Interviewer: The starting design is an antibody Fv directed at TusB, a sulfurtransferase complex subunit from Alteromonas.

The target reads: MLITISTPHLSATDKQFLTAAFEQTTSDIRVIFNGDGVYAPTLNGTFFDTLAHLEENESAQRFAYVSSDAVTRGACIPEHITPISYSEFAAISTKHKHWVSLS

The Fv reads: VH: QVQLVESGGGVVQPGRSLRLSCASSGFTLSDYSMHWVRQPPGKGLEWVAFIYYGRDLKYYSDSVKGRFTISRDNSKNTVYLQMNSLRAEDTALYYCAREERRSRGNPVLAYWGQGTLVTVSS VL: EIVLTQSPSSLSASVQDRVTITCRASQVIINKLAWFQQKPGKAPKLLIYAGSTLQSGVPSRFRGSGSGTDFTLTISSLQPEDFATYYCQQYFLLIRTFGGGTKVDIK

This is the structural model for those sequences.
């Protein structure tokens, strides 16, 4: 499942969806912060740390952000979140059958 | 066989420092996130601090943030709570507790120590 | 911060009574609520987690219910060993919070 986050703030419904997805899925979740969503990891840091903590195996790289969107906005991204290009984002999006946009 | 033993409590004056230890046995400390929880005499439970088993990640309650530091030494199977600038309201029985991995998304606190008493006498 | 409002703060009950304790969260925590029992001089004991899942070794007279913001602990037939203080705890976030506690005394 690919989840894109394009908004800096998460609703209660968004948080419930993300929590359920991380608990129910035993495989292949990828979360990408793009656009204004590059602010979300810092603004909701405790929540995203909680999601990562729910993983029984944290070695999986679940979180990435589009680096050009962060640079354009002057956003500071936590070091553990992987920067990607828009061409890398496009490549990732072709590898997932299900795509959910949180905006 | 899981055991947590807190130590280092005592009577101290306000403004002083104290370091608590939580000695663990029956499990590999580096696999588990750990918590400190305190209880003032005759009062309810108050969560104090968290240390993650993985990357360098720590959280503190607002009442202790900036004054207390949680740490671990995995080679000694010991968790520490460094308490600086102690206040009368820090007087409590301090427990350490281990997070469990019972099911996905349920990091519950099933194992607790006996606690160590800290008294901050003004 | 997620605040848990626990009620009542104390109650008196007789052996075999049905006891109900409530815990309300200041925001939605899904089912990430645990219940603890504490007897004087002892560490808290986990009774229930995930709102309704009974911890191993806990008697079936203990039942948890609710989700979202409103949660209930029910003791269907109170036993002498059940006179204690009960706490709810949220673990929706890494930062934990406890309810204020409910003291259950013998009537």
């Amino acid at each position: 499942m690919l989840i894109t986050i394009s908004t800096p703030h998460l609703s209660a419904t968004d948080k419930q969806f993300l929590t359920a997805a991380f608990e129910q899925t035993t495989s292949d979740i990828r979360v990408i912060f793009n656009g204004d969503g590059v602010y979300a990891p810092t603004l909701n840091g405790t929540f995203f740390d909680t999601l990562a903590h729910l993983e029984e195996n944290e070695s999986a790289q679940r979180f990435a952000y589009v680096s050009s969107d962060a640079v354009t906005r002057g956003a500071c991204i936590p070091e553990h979140i992987t920067p990607i290009s828009y061409s890398e984002f496009a490549a990732i999006s072709t590898k997932h059958k299900h795509w959910v946009s949180l905006s | 066989q899981v055991q947590l033993v807190e130590s280092g409590g005592g009577v101290v004056q306000p403004g002083r420092s104290l370091r608590l230890s939580c000695a663990s046995s029956g499990f590999t400390l580096s696999d588990y996130s750990m918590h400190w929880v305190r209880q003032p005499p005759g009062k309810g439970l108050e969560w104090v601090a968290f240390i993650y088993y993985g990357r360098d990640l720590k959280y503190y309650s607002d009442s202790v943030k900036g004054r207390f530091t949680i740490s671990r030494d995995n080679s000694k199977n010991t968790v520490y709570l460094q308490m600086n600038s102690l206040r009368a309201e820090d007087t409590a029985l301090y427990y350490c507790a281990r997070e469990e991995r019972r099911s996905r998304g349920n990091p519950v606190l099933a194992y607790w120590g006996q606690g160590t008493l800290v008294t901050v006498s003004s | 911060e997620i605040v848990l409002t626990q009620s009542p703060s104390s109650l008196s009950a007789s052996v075999q009574d049905r006891v109900t304790i409530t815990c309300r969260a200041s925001q939605v925590i899904i089912n990430k609520l645990a219940w603890f029992q504490q007897k004087p001089g002892k560490a808290p004991k986990l009774l229930i987690y995930a709102g309704s899942t009974l911890q191993s070794g806990v008697p079936s007279r203990f039942r948890g219910s609710g989700s979202g913001t409103d949660f209930t602990l029910t003791i269907s037939s109170l036993q002498p060993e059940d006179f204690a203080t009960y706490y709810c705890q949220q673990y929706f976030l890494l930062i934990r919070t406890f309810g204020g506690g409910t003291k259950v005394d013998i009537k």

How does it sit?

Designer: Mostly against helices. Every structure and outcome here is a model's prediction, not an experimental finding. Numbering runs sequentially along each chain; binder residues carry VH or VL, and unlabelled ones are the target's. CDR-L3 covers Thr46, Phe47, Asp49, Thr50 and His53, while CDR-L1 meets Gln16, Thr19 and Glu23. CDR-H2 spans Thr46, Asp49, His53 and Glu58, and CDR-H3 reaches His53 and the stretch around Glu23.

Interviewer: Is VH p.Pro107Leu harmful or helpful?

Designer: Helpful, the predictions say, so it enters the parent sequence, the best design so far. Both residues rest against His53 from CDR-H3, but VH Tyr53 now engages His53 and the Glu56 backbone, and VH Tyr59 leans on Asp49. Releasing proline's constraint may let neighbouring loops settle.

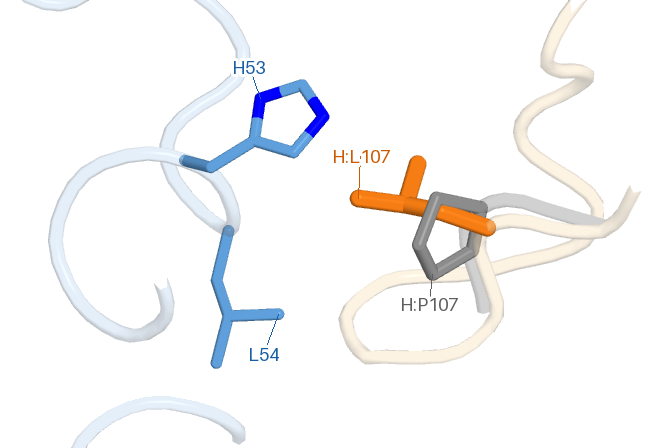
VH p.Pro107Leu beside His53 and Leu54, with the old side chain gray, the new one orange and target residues blue. The close-ups each come from a single predicted structure, whose polar contacts are dashed; some don't hold up in repeat predictions, and the text doesn't count them.

Interviewer: Say we engineer in VH p.Glu99Asp. Gain, loss, or no real change?

Designer: A predicted loss. In CDR-H3, glutamate lies against His53 and hydrogen-bonds to it. Aspartate keeps the charge but only grazes that residue, probably because it is a carbon shorter.

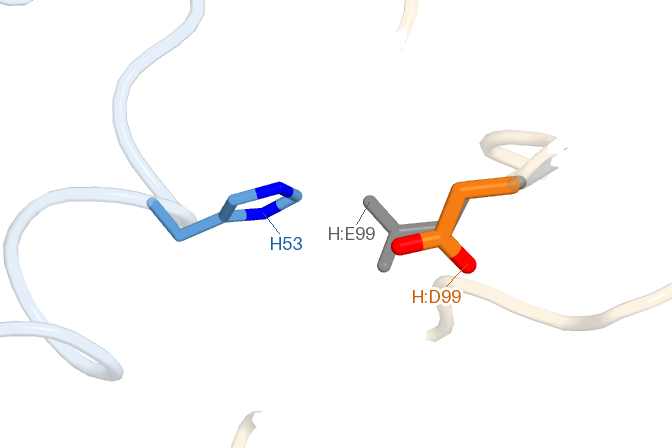
VH p.Glu99Asp beside His53.

Interviewer: Could VL p.Leu93Ile weaken the interaction?

Designer: Unlikely; it is expected to stay similar, and the parent sequence stands. This CDR-L3 leucine touches Thr46 and Phe47, whereas its isomer keeps only Thr46. The contact with Phe47 seems dispensable here.

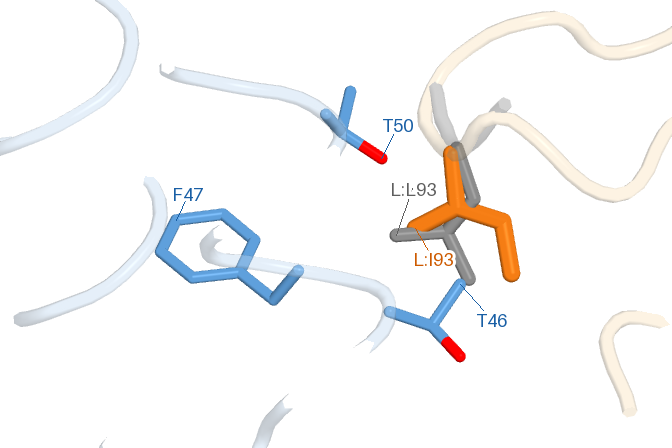
VL p.Leu93Ile with Thr46, Phe47 and Thr50.

Interviewer: Briefly, how does VL p.Leu94Thr affect binding?

Designer: It severely erodes predicted binding. Leucine nestles against Asp49, Thr50 and His53, and its backbone hydrogen-bonds to Thr50. The mutant cannot be placed reliably, so I can only infer that small, polar threonine leaves that patch poorly covered.

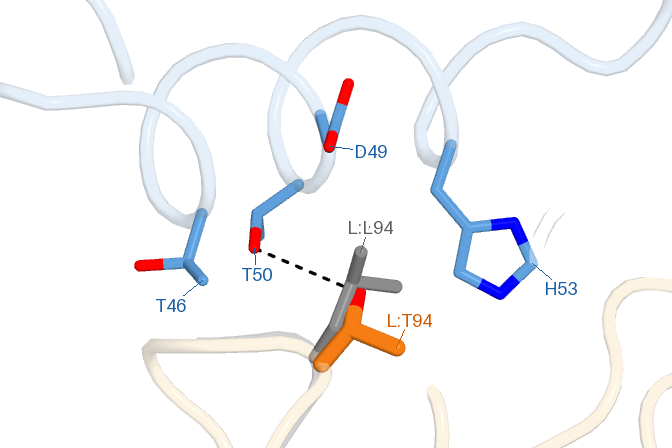
VL p.Leu94Thr with Thr46, Asp49, Thr50 and His53.

Interviewer: Does VH p.Tyr59Gly harm or help?

Designer: It apparently does great harm in the model. This CDR-H2 tyrosine lays its ring against Thr46 and Asp49 and hydrogen-bonds to the latter. Glycine has no side chain for either job, and no dependable binding arrangement emerges.

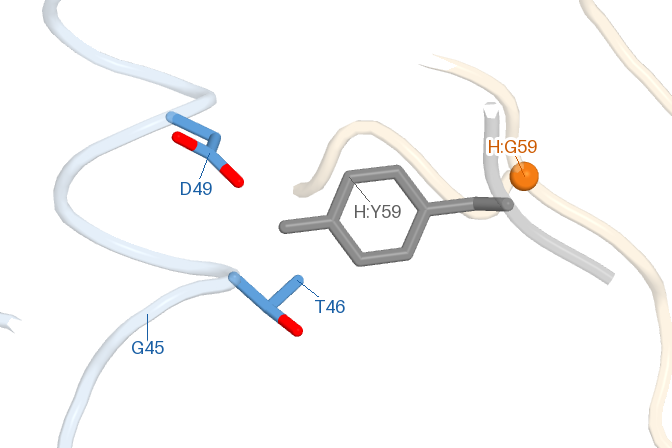
VH p.Tyr59Gly with Gly45, Thr46 and Asp49.

Interviewer: Suppose we put in VH p.Tyr59Asn. Gain, loss, or neither?

Designer: A large predicted loss, again with no trustworthy placement. Asparagine can donate hydrogen bonds, but presumably lacks the reach and broad surface that tyrosine offers Thr46 and Asp49.

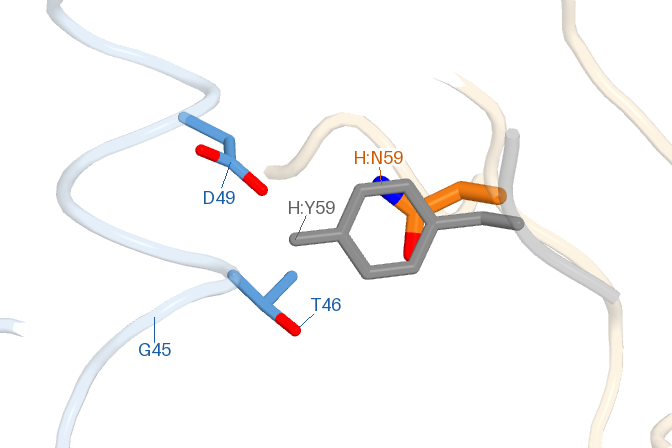
VH p.Tyr59Asn with Gly45, Thr46 and Asp49.

Interviewer: Could VH p.Arg101Thr, VL p.Ile30Val and VL p.Phe92Ile together weaken binding?

Designer: Yes, the prediction is far worse. The arginine hydrogen-bonds to the backbone of His53 and Leu54 and touches Glu56, VL Ile30 meets Gln16 and Thr19, and VL Phe92 meets Phe47. Each replacement is smaller and the mutant's position is uncertain, but no single change can be blamed.

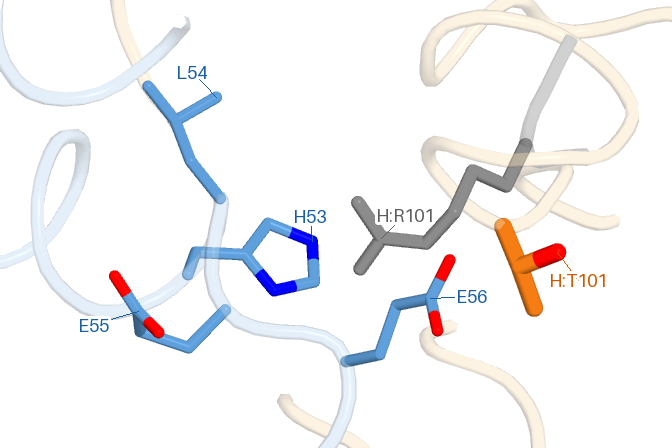
VH p.Arg101Thr with His53, Leu54, Glu55 and Glu56, the mutant overlaid on the parent sequence's pose.

Interviewer: What does VL p.Leu94Phe do?

Designer: It sharply erodes computed binding, leaving no credible docked structure. Phenylalanine is hydrophobic too, but its rigid ring may not fit where leucine meets Asp49, Thr50 and His53. With threonine also faring badly, shape seems to matter.

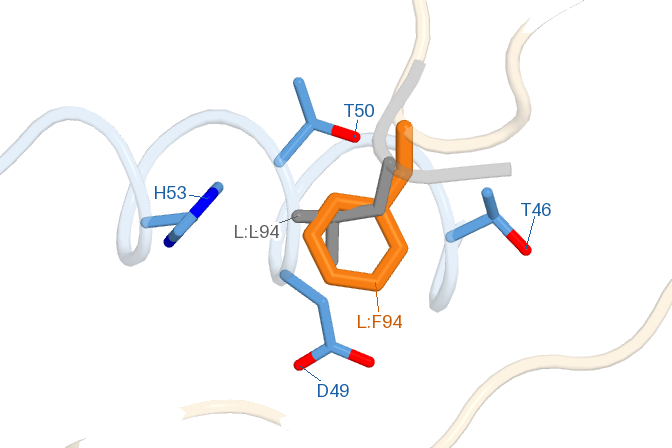
VL p.Leu94Phe with Thr46, Asp49, Thr50 and His53.

Interviewer: Is VH p.Tyr52Ser harmful or helpful?

Designer: Helpful, by prediction, and it joins the parent sequence. Serine gives up the ring's contact with His53 and Glu58 but still hydrogen-bonds to Glu58, and VH Tyr53 now rests against that glutamate. Yet VH Arg55 loses its salt bridges to Asp49 and Glu58 and its contact with His80. Less crowding in CDR-H2 may help, though the contacts alone don't explain the gain.

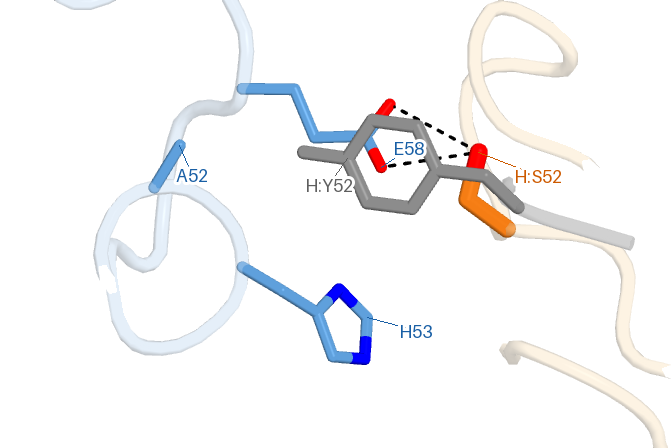
VH p.Tyr52Ser with Ala52, His53 and Glu58.

Interviewer: Say we introduce VL p.Lys32Asn. Gain, loss, or no real change?

Designer: A heavy loss is predicted. This CDR-L1 lysine forms a salt bridge with Glu23, which short, neutral asparagine hardly reaches. VL Phe92 picks up Thr19, apparently without compensating.

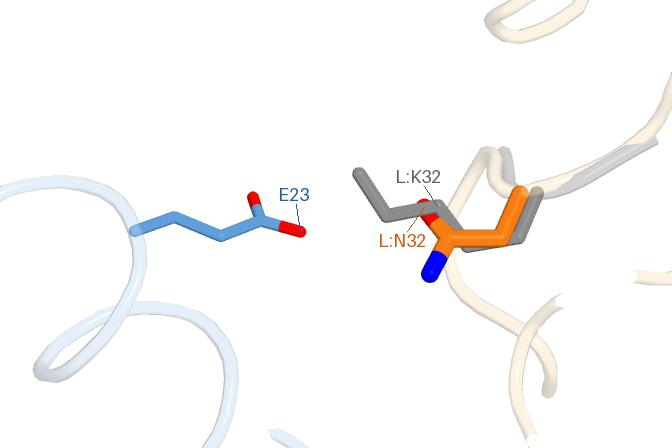
VL p.Lys32Asn beside Glu23.

Interviewer: Might VH p.Asp56Phe, VH p.Tyr59Phe and VL p.Phe92Tyr together weaken the interaction?

Designer: Yes, they likely do, according to the model. VH Phe56 replaces a repulsive charge near Glu58 with a contact, VL Tyr92 keeps Phe47, and VH Leu57 gains His53. VH Phe59 still covers Thr46 and Asp49 but has no hydroxyl to bond with Asp49. That is a plausible cost, though this mutant doesn't isolate it.

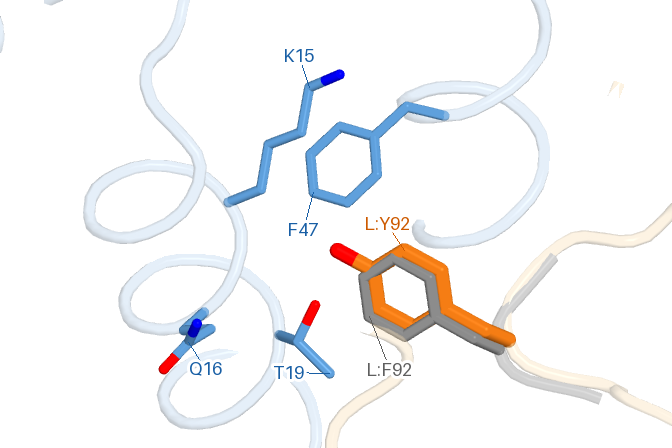
VL p.Phe92Tyr with Lys15, Gln16, Thr19 and Phe47.

Interviewer: How do VH p.Asp56Asn, VH p.Tyr59Asn and VH p.Gly105Asn jointly affect binding?

Designer: They greatly erode it in the prediction. Where glycine only skims Glu23 and Leu54, VH Asn105 presses against them and hydrogen-bonds to the backbone of Phe22 and Glu23. But neither VH Asn56 nor VH Asn59 holds the target, VL Val28 loses Gln16, and VL Phe92 loses Phe47. The change at VH 59 is the natural suspect, being very costly alone.

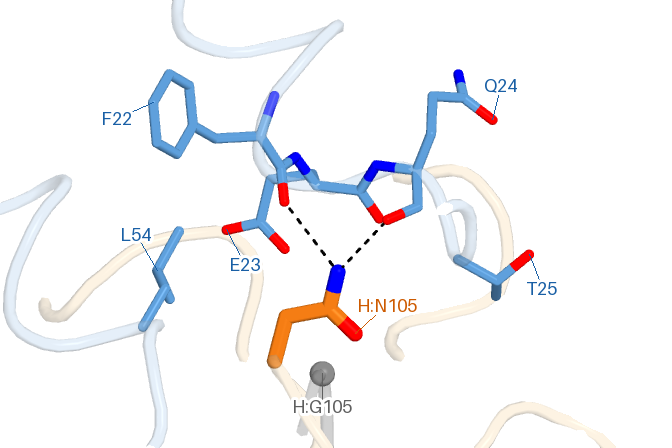
VH p.Gly105Asn with Phe22, Glu23, Gln24, Thr25 and Leu54, the parent sequence overlaid on the mutant's pose.

Interviewer: Is VH p.Tyr53Leu harmful or helpful?

Designer: Neither, apparently; predicted binding is about level, so tyrosine stays. It touches Glu58 and hydrogen-bonds to the backbone of Glu56 and Glu58, while leucine makes no lasting contact. Those interactions with the target's loop may be worth little.

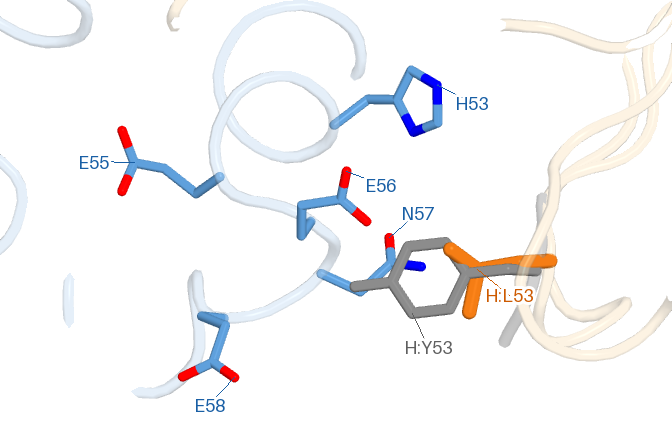
VH p.Tyr53Leu with His53, Glu55, Glu56, Asn57 and Glu58.

Interviewer: Say we combine VH p.Ser52Asn, VH p.Tyr59Thr and VL p.Val28Met. Gain, loss, or neither?

Designer: A computed loss. The longer methionine adds Ala12 to valine's contact with Gln16. However, VH Asn52 drops the hydrogen bond to Glu58 and merely brushes His53, and VH Thr59 lets go of Thr46 and Asp49. Their separate effects are unknown.

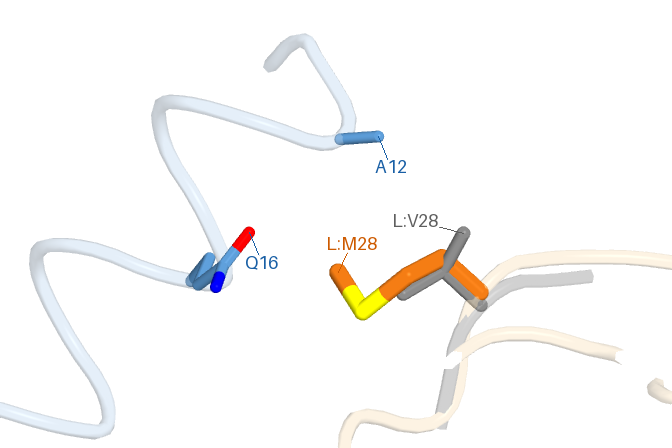
VL p.Val28Met with Ala12 and Gln16.

Interviewer: Could VH p.Tyr59Arg weaken the interaction?

Designer: Yes, it is predicted to. Arginine makes a salt bridge with Asp49 but loses tyrosine's snug fit against it and Thr46. VH Tyr53 also loses its bond to Glu56 and its close fit with Glu58, and VH Arg101 its bond to Leu54. Complementary charge seems no substitute for the ring.

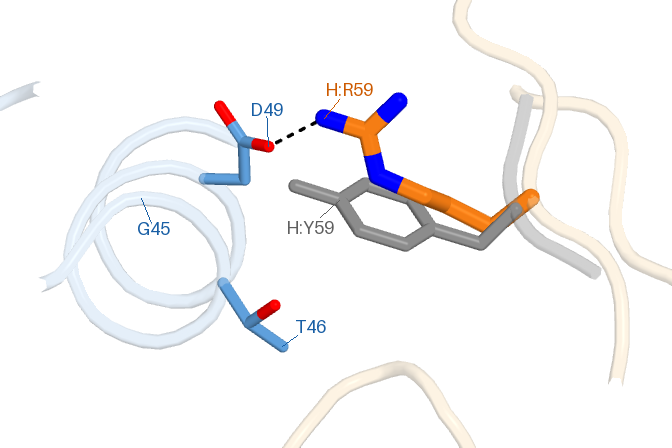
VH p.Tyr59Arg with Gly45, Thr46 and Asp49.

Interviewer: Briefly, what do VH p.Ser33Arg, VH p.Met34Phe and VL p.Gly51Ala do together?

Designer: They boost predicted binding, and all enter the parent sequence. In CDR-H1, serine scarcely reaches His53, whereas the long arginine hydrogen-bonds to its backbone. The other two positions make no stable target contact before or after. VH Ser52 now touches and hydrogen-bonds to His53, while VH Phe50 leaves it, VH Tyr53 loses its Glu56 bond and Glu58 contact, and VH Asp31 approaches the like-charged Glu56. Arginine is the tempting explanation, but the credit belongs to the set.

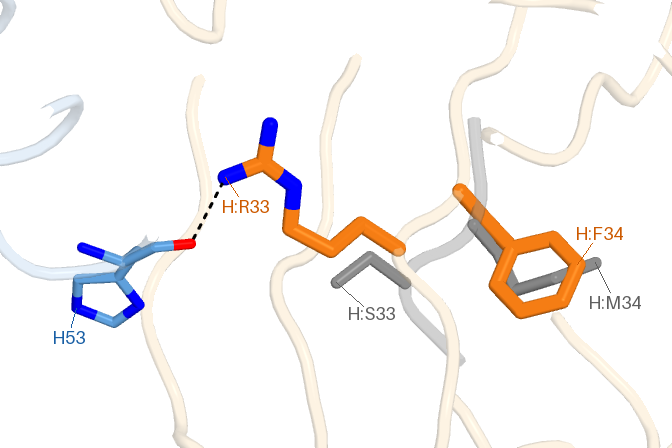
VH p.Ser33Arg and VH p.Met34Phe with His53.

Interviewer: In this background, is VL p.Leu94Thr harmful or helpful?

Designer: Very harmful, the model suggests. Leucine here lies against Asp49 and Thr50, with its backbone bond to Thr50, and threonine again leaves the complex unresolved. The intervening changes don't seem to relieve that dependence.

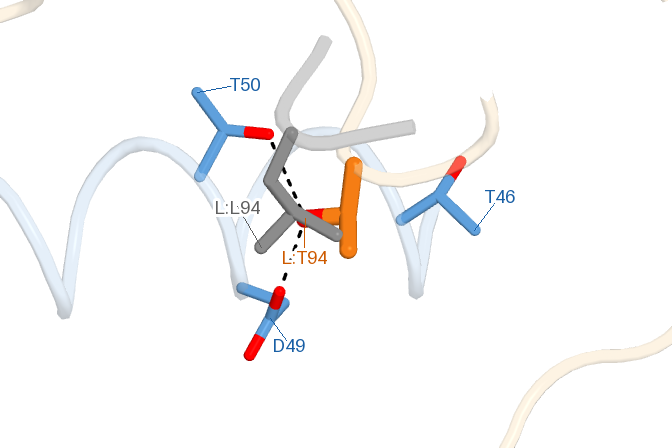
VL p.Leu94Thr with Thr46, Asp49 and Thr50.

Interviewer: Which design comes out best overall?

Designer: The one carrying VH p.Ser33Arg, p.Met34Phe, p.Tyr52Ser and p.Pro107Leu, with VL p.Gly51Ala. It is predicted to bind far better than the start, with a confidently modelled interface.

Its sequence is: VH: QVQLVESGGGVVQPGRSLRLSCASSGFTLSDYRFHWVRQPPGKGLEWVAFISYGRDLKYYSDSVKGRFTISRDNSKNTVYLQMNSLRAEDTALYYCAREERRSRGNLVLAYWGQGTLVTVSS VL: EIVLTQSPSSLSASVQDRVTITCRASQVIINKLAWFQQKPGKAPKLLIYAASTLQSGVPSRFRGSGSGTDFTLTISSLQPEDFATYYCQQYFLLIRTFGGGTKVDIK

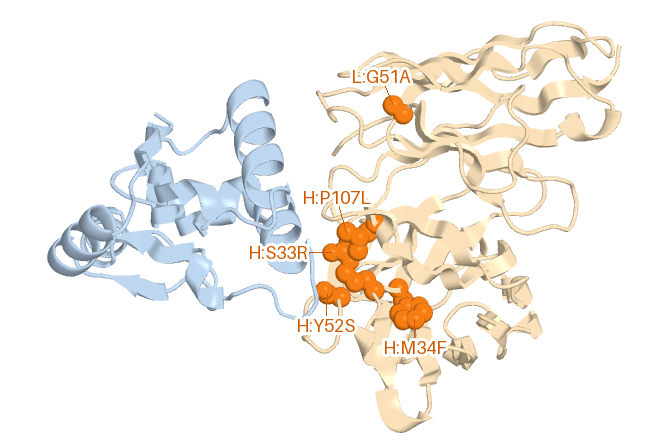
The whole final complex, with the target pale blue, the binder pale orange and side chains that differ from the start as orange spheres.

Interviewer: So what does this target want from a binder?

Designer: The predictions favor a close fit along the helix from Thr46 to His53: a ring with a hydroxyl at VH 59 for Thr46 and Asp49, and leucine at VL 94 for Asp49 and Thr50. Around His53 they favor leucine at VH 107, glutamate over aspartate at VH 99, a small serine at VH 52 and, alongside its companion changes, arginine at VH 33.

Positive side chains appear to suit the flanking glutamates. VL Lys32 pairs with Glu23, and in the final model VH Arg101 pairs with Glu55 and VH Arg104 with Glu55 and Glu58, though those arginines are never changed alone. VL 93 and VH 53 each tolerate a hydrophobic swap.

The predictions argue against replacing VH Tyr59, even with a positive charge, making VL Leu94 smaller or bulkier, or trading VL Lys32 for a short, neutral side chain.